Designing a nanobody against a nuclear transport factor 2 family protein

The target is a nuclear transport factor 2 family protein from Paracoccaceae, possibly a single domain of it.

Target sequence: MGYTSFFKYMADRHLEGHDALVSRNFVFPLPIFVKDKVSVIKTEQAFRVLLAEYRATLELAGLVRTDTRQILAQRQQPDGISIAVEKQYYDINDVVCGSCQVTYFATVENDRLRFHMVEYTDIKAPMPLDQISIFKAA

Starting nanobody, the first baseline (both chains are numbered sequentially): QVQLQESGGGLVQAGGSLRLSCKASGIINSIPLITWYRQAPGKERELVALISRAGLAKTVDSVKGRFTISRDNVQNTVYLEMNNLKPEDTAVYYCNADRRGSEDDYWGQGTQVTVSS

Folding the sequences together gives this model.
């Protein structure tokens, strides 16, 4: 199963400030894991605030492009799937300035992904993710 | 109002097993997310495991392979199967319920788990 184009689409919409096109794919309450710590985002509106904080942090760090590549997709149960992607962040000079692995836990209904949980792993410096609220709790 | 009742805690020797239960009752159509936390004396409350209504489950690395979370949506009960228990698992275990459309979450009273060496 190939979802790379979908996640690239979402990353682009996020950087462009189209947070509603991103948030509509998520189910709330939404647990987000960072290093065995969880933040539960209770509403879509709260998630849009988080998306804005995330985007602002990337912009302050001078990160202008996100490259997303699917690593793995695995069926978890009859209606569940997990999709791991690698994200790499680039500055204006096309230098990689950070990376992470993100795993999305979803159900598939009518050929649509509905995301119920998110896990961030392998966060590599010098990304300033520690300034984002959910990562500070980690 | 939602009420949570934990049960199944106790004293066990290292290497032993316990099964914790978190039963949800009260006026609620469904419970979309149930989370187990634990708190040892002098430490902050920490996540152990969670499970969504769809049955998508996650456990933290420190208990991975030893603890298993499951839920029975008919009984509104979530279970934490704890195997190969270690003294560092000694804590009060709490369940927490997040309800759709509410900023408030709900906590049980906790159940003590004590693992002797």
């Amino acid at each position: 199963m190939g979802y790379t184009s979908f996640f690239k689409y979402m990353a682009d919409r996020h950087l462009e400030g189209h947070d509603a096109l991103v948030s509509r794919n998520f189910v709330f309450p939404l647990p987000i894991f960072v290093k065995d710590k969880v933040s539960v985002i209770k509403t879509e509106q709260a998630f849009r605030v988080l998306l804005a904080e995330y985007r602002a942090t990337l912009e302050l760090a001078g990160l202008v492009r996100t490259d997303t590549r699917q690593i793995l997709a695995q069926r978890q149960q009859p209606d569940g799937i997990s999709i791991a992607v690698e994200k790499q962040y680039y500055d204006i000079n096309d230098v990689v300035c950070g990376s992470c692995q993100v795993t999305y836990f979803a159900t598939v209904e009518n050929d649509r992904l509905r995301f119920h949980m998110v896990e961030y792993t392998d966060i590599k410096a010098p990304m300033p993710l520690d300034q984002i609220s959910i990562f500070k709790a980690a | 109002q939602v009420q949570l009742q934990e049960s199944g805690g106790g004293l066990v020797q290292a290497g032993g097993s316990l099964r914790l239960s978190c039963k949800a009752s009260g006026i609620i159509n469904s419970i979309p997310l149930i989370t187990w936390y634990r708190q040892a004396p002098g430490k902050e409350r920490e996540l152990v495991a969670l499970i969504s209504r769809a049955g998508l489950a996650k456990t933290v690395d420190s208990v991975k392979g030893r603890f298993t979370i499951s839920r029975d949506n008919v009984q509104n009960t979530v279970y934490l199967e704890m195997n190969n228990l270690k003294p560092e698992d000694t804590a009060v275990y709490y369940c927490n319920a997040d309800r759709r459309g509410s900023e408030d979450d709900y906590w049980g009273q906790g159940t003590q788990v004590t693992v002797s060496s």

Every structure and binding outcome here is a computed prediction, and nothing was measured.

1. Would L50F+L56M+D105R make the binder hold the target more firmly? No, it is predicted to hold less firmly. In the baseline's CDR2, L50 rests on target P31, F33 and M117, and L56 on target F105, A106 and H116. D105 in CDR3 forms a salt bridge with target K42, which arginine could repel. The mutant has no reliable pose, so the cause stays open.

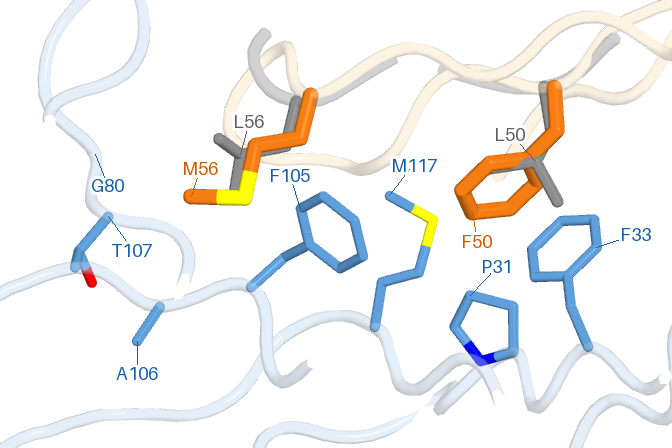
L56M and L50F near target P31, F33, F105 and M117, with old side chains gray, new ones orange and target residues blue. Each close-up shows one of several predicted models, with close polar atoms joined by dashes; a bond that most other predictions lack is treated as absent in the text.

2. Is E103R expected to raise or lower affinity? Neither. E103 in CDR3 only grazes target K42 and T43, and arginine finds no stable partner. The binder's D105 also loses its salt bridge to target K42, apparently at little net cost.

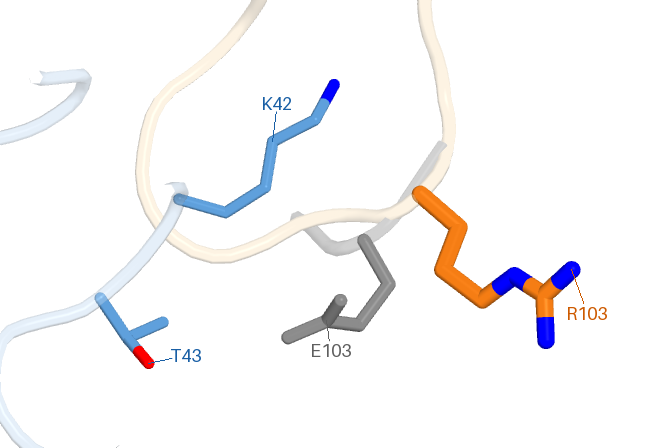
E103R beside target K42 and T43.

3. Does K58Q at least match the baseline? No, its predicted binding falls short. K58 in CDR2 lies against target F33 and pairs with target E119. Neutral glutamine cannot form that salt bridge, which may explain why the mutant has no dependable pose.

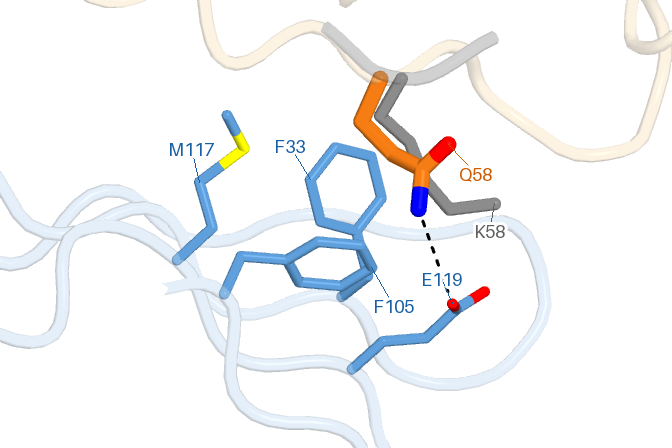
K58Q near target F33, F105, M117 and E119.

4. Would G55N+D98F+D104G tighten the binder's grip? No, the modelled grip is about the same. In CDR3, F98 gives up aspartate's salt bridge but packs against target P29, V40 and K42, perhaps an even trade. Position 55 still only brushes target Q77, and position 104 loses a faint contact with target K42.

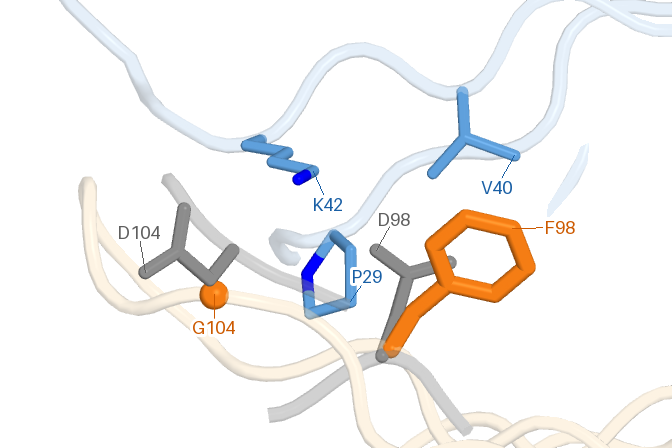
D98F and D104G with target P29, V40 and K42.

5. Should A54L+L56S+K58W enhance or reduce affinity? It is expected to reduce it, and no trustworthy pose emerges. In CDR2, serine shrinks the greasy side chain facing target F105, while tryptophan removes the charge facing target E119. Either could hurt, as could extra bulk at 54, near target Q77 and T107.

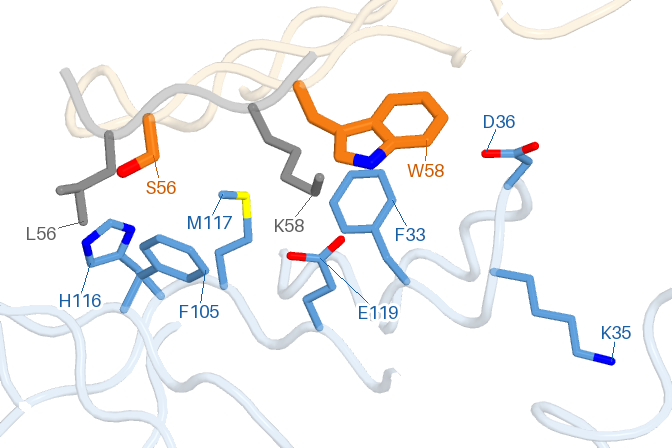
L56S and K58W near target F33, F105, H116 and E119.

6. Is L56F at least as good as the baseline? Yes, it is predicted to surpass it by far and becomes the baseline. Phenylalanine keeps leucine's contacts with target F105, A106 and H116 and extends to Q76, G80, T107 and M117. The broad ring probably covers this mostly strand-built surface more fully. Nearby, the binder's A54 now packs against target H116.

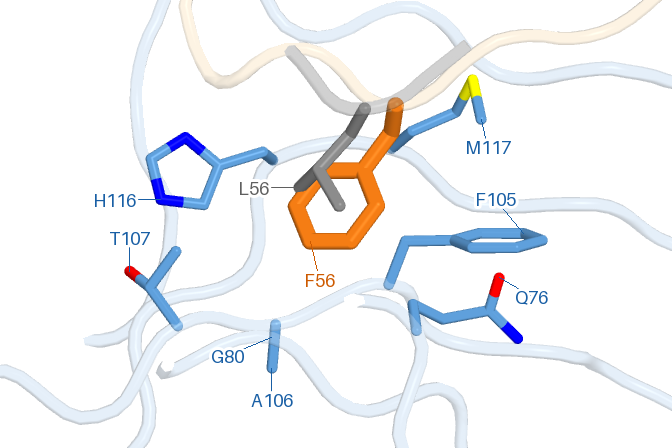
L56F among target Q76, G80, F105, A106, T107, H116 and M117.

7. Would the binder hold on more firmly with D98M? No, the prediction is a looser hold. Methionine keeps the packing against target P29 and V40 but loses the salt bridge to K42. Framework residues L47 and V60 also leave target F33 and D36. These losses may add up, though mutant 4 shed the same bridge without a net penalty.

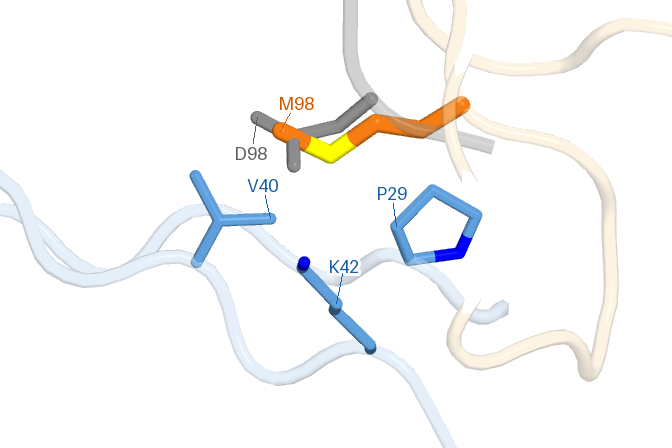
D98M with target P29, V40 and K42.

8. Which way is L50F+F56R+R99L expected to move affinity? Sharply down, with no convincing pose. Arginine puts a charge where the binder's ring covered target F105 and its neighbors, a plausible cause. But F50 could also crowd target P31 and F33, and the effect of changing R99, which only skims target P29, is not isolated.

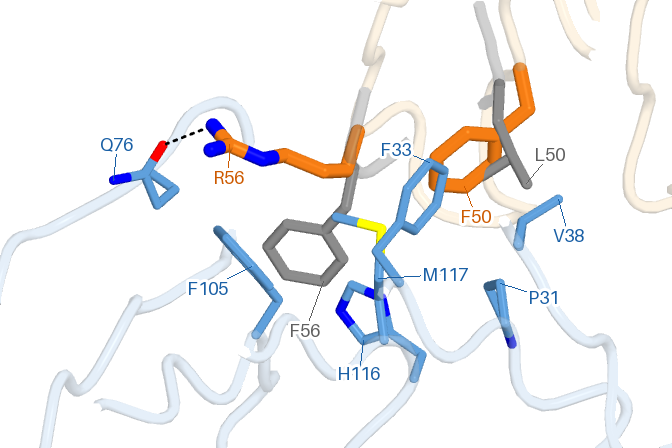
F56R and L50F near target P31, F33, F105 and H116.

9. Does A54V+D98M+G101N measure up to the baseline? Yes, it is predicted to bind better and is carried forward. V54 loses a backbone hydrogen bond to target Q77 but packs against T107 as well as H116. In CDR3, N101 bonds backbone to backbone with target F28, packs against T43 and hydrogen-bonds to the backbone of E44, where glycine made only glancing contact. Since D98M alone hurt, the gain probably involves one or both of its companions.

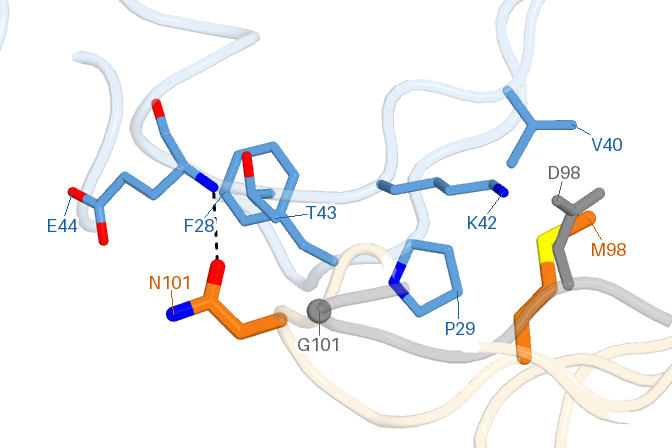
D98M and G101N with target F28, P29, V40, K42, T43 and E44.

10. Would D105E give a firmer hold? No, the computed hold is about as firm as before. The longer acid keeps the salt bridge to target K42, so either length seems to serve. The baseline keeps D105.

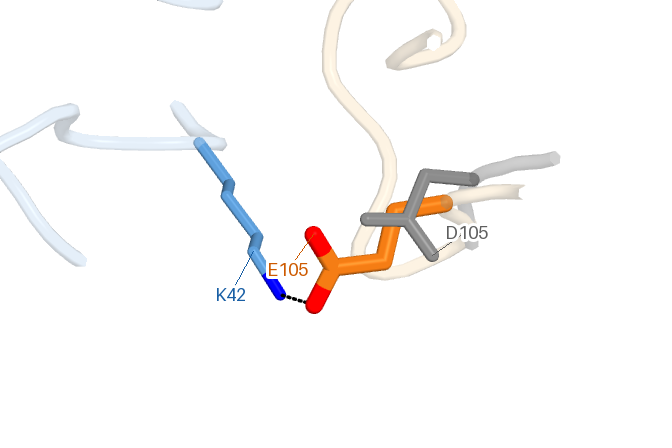
D105E beside target K42.

11. Is P32E+R99Y+D105E expected to help or harm affinity? It is expected to help, and becomes the baseline. E32 in CDR1 adds target V27 to proline's contact with P29. E105 both packs and pairs with target K42, which also gains a backbone hydrogen bond with the binder's E103. Y99 merely grazes target F28 and P29. D105E alone was neutral, but the credit cannot be divided further.

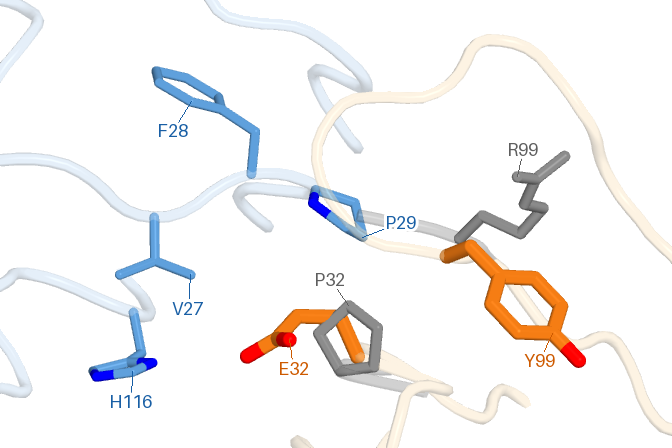
P32E and R99Y near target V27, F28, P29 and H116.

12. Does L33H+L50Y+E103Q keep up with the baseline? No, its predicted binding falls far short. H33 in CDR1 hydrogen-bonds to the backbone of target P29 but loses V40. Y50 adds target M117, while Q103 loses a hydrogen bond to target T43. Polar groups may suit the greasy patch around target P31 poorly, though the contacts alone do not explain so large a drop.

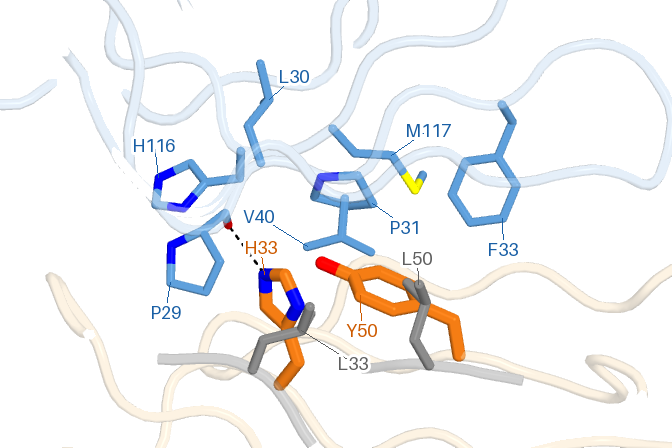
L50Y and L33H near target P29, P31, F33, V40 and M117.

13. Would L33M+G55I+M98Y strengthen the hold? No, it is predicted to weaken it. M33 and Y98 keep their predecessors' partners, including target P29 and V40, and I55 gains target P78. The binder's E32 slips off target V27, but otherwise the contacts offer little explanation.

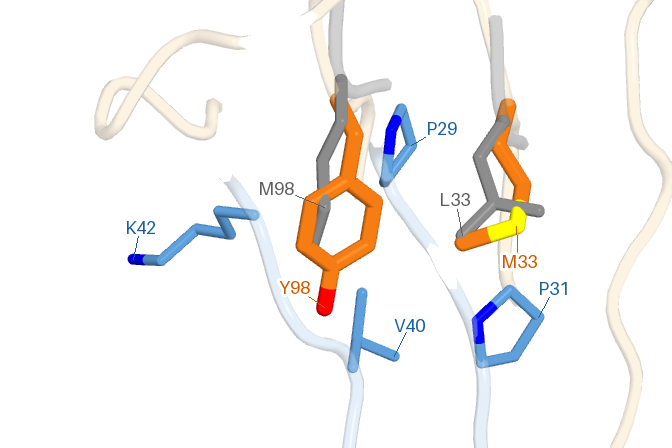
L33M and M98Y with target P29, P31, V40 and K42.

14. Should affinity rise or fall with V54N+G55T+E103H? It is expected to fall. N54 adds a hydrogen bond to target H116, and T55 reaches target P78. H103, however, keeps only its packing against target T43, losing the K42 contacts and the T43 hydrogen bond. That may outweigh the gains, since position 103 is more engaged now than in mutant 2.

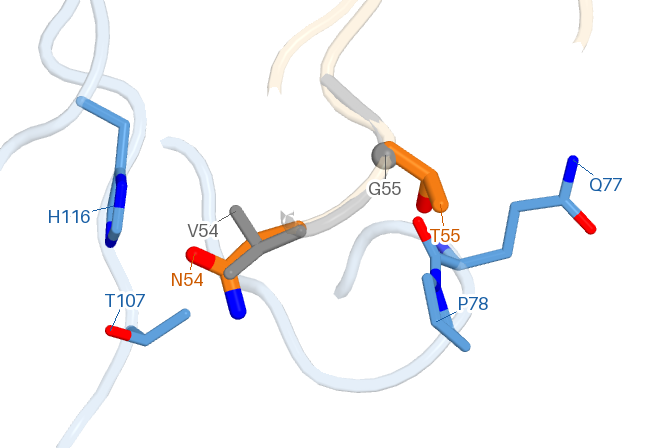
V54N and G55T near target Q77, P78, T107 and H116.

15. Does F56D+A57F+Y99L reach the baseline's standard? No, it is predicted to bind less well. Small, charged D56 barely reaches the surface around target F105 that phenylalanine covered, the likeliest cause. F57 and L99 remain at the fringe, and the binder's E103 loses its hydrogen bonds with target K42 and T43.

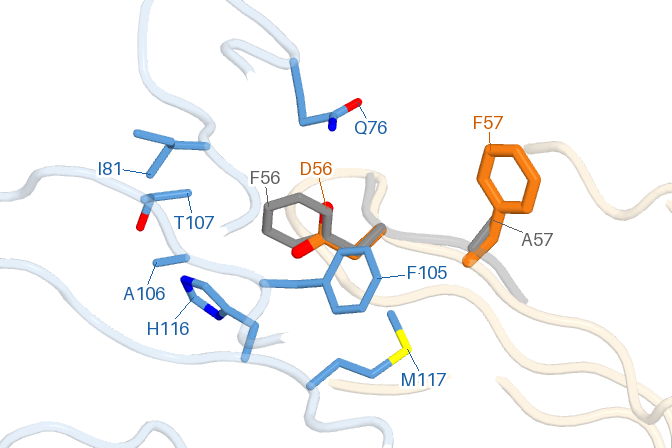
F56D and A57F near target Q76, F105, H116 and M117.

16. Would N101F make the binder cling more firmly? No, less firmly in the prediction. Phenylalanine only brushes target F28, giving up asparagine's hydrogen bonds with the F28 and E44 backbones and its packing against T43. This site seems to suit a compact polar side chain better than a ring.

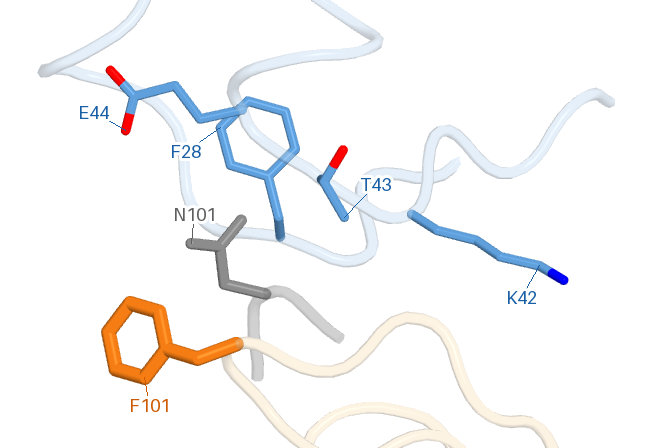
N101F near target F28, K42, T43 and E44.

17. Is F56W+N101Y+S102L expected to improve or impair affinity? It is expected to impair it. W56 adds target I81 and S82 and a hydrogen bond to the A106 backbone. Y101 keeps the backbone bond with target F28 and gains a hydrogen bond to R114, but loses T43 and E44. L102 stays marginal. The loss at 101 echoes mutant 16, so tryptophan at 56 need not be at fault.

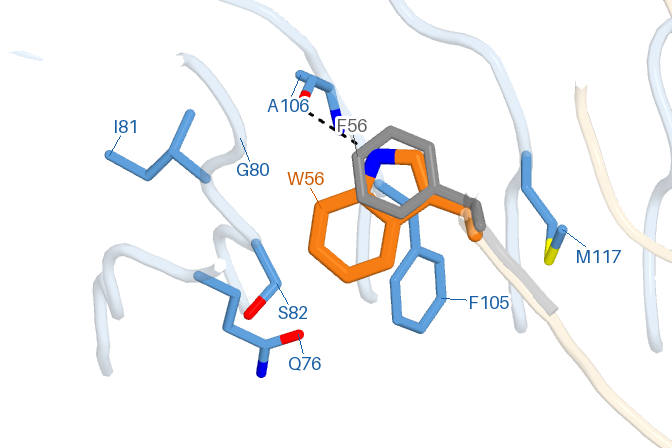
F56W among target Q76, G80, I81, S82, F105, A106 and M117.

The best design is mutant 11, which carries P32E+A54V+L56F+D98M+R99Y+G101N+D105E relative to the start. It is predicted to bind far better than the starting nanobody, with a confidently modelled interface.

Final sequence: QVQLQESGGGLVQAGGSLRLSCKASGIINSIELITWYRQAPGKERELVALISRVGFAKTVDSVKGRFTISRDNVQNTVYLEMNNLKPEDTAVYYCNAMYRNSEDEYWGQGTQVTVSS

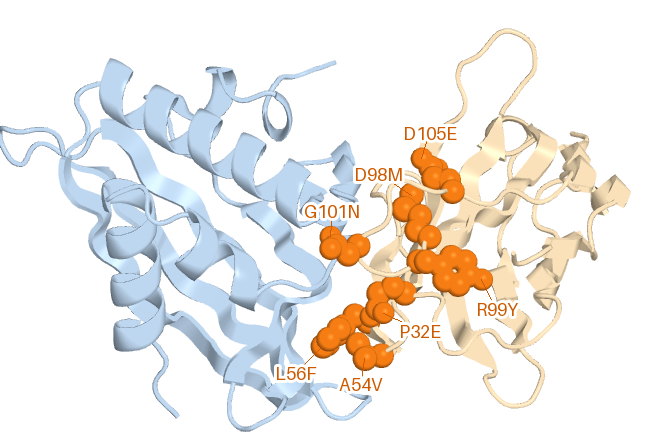
The whole final complex, with the target pale blue, the binder pale orange and side chains that differ from the start as orange spheres.

Against this target, the predictions most clearly favor phenylalanine at binder position 56, covering target F105, A106 and H116, lysine at 58, pairing with target E119, and asparagine at 101, bonding to the target backbone at F28 and E44. Each is supported by a single-mutation comparison.

With less certainty, they favor leucines at binder positions 33 and 50 on the hydrophobic patch of target P29, P31, F33 and V40, valine at 54 by target T107 and H116, and acids at 103 and 105 by target K42 and T43. E32, M98 and Y99 helped only as parts of combinations, and methionine at 98 hurt on its own.

The predictions argue against losing the positive charge at 58 or placing a ring at 101. Small polar or charged residues at 56 and aromatics at 50 appear only in weaker combinations, so they too are best avoided.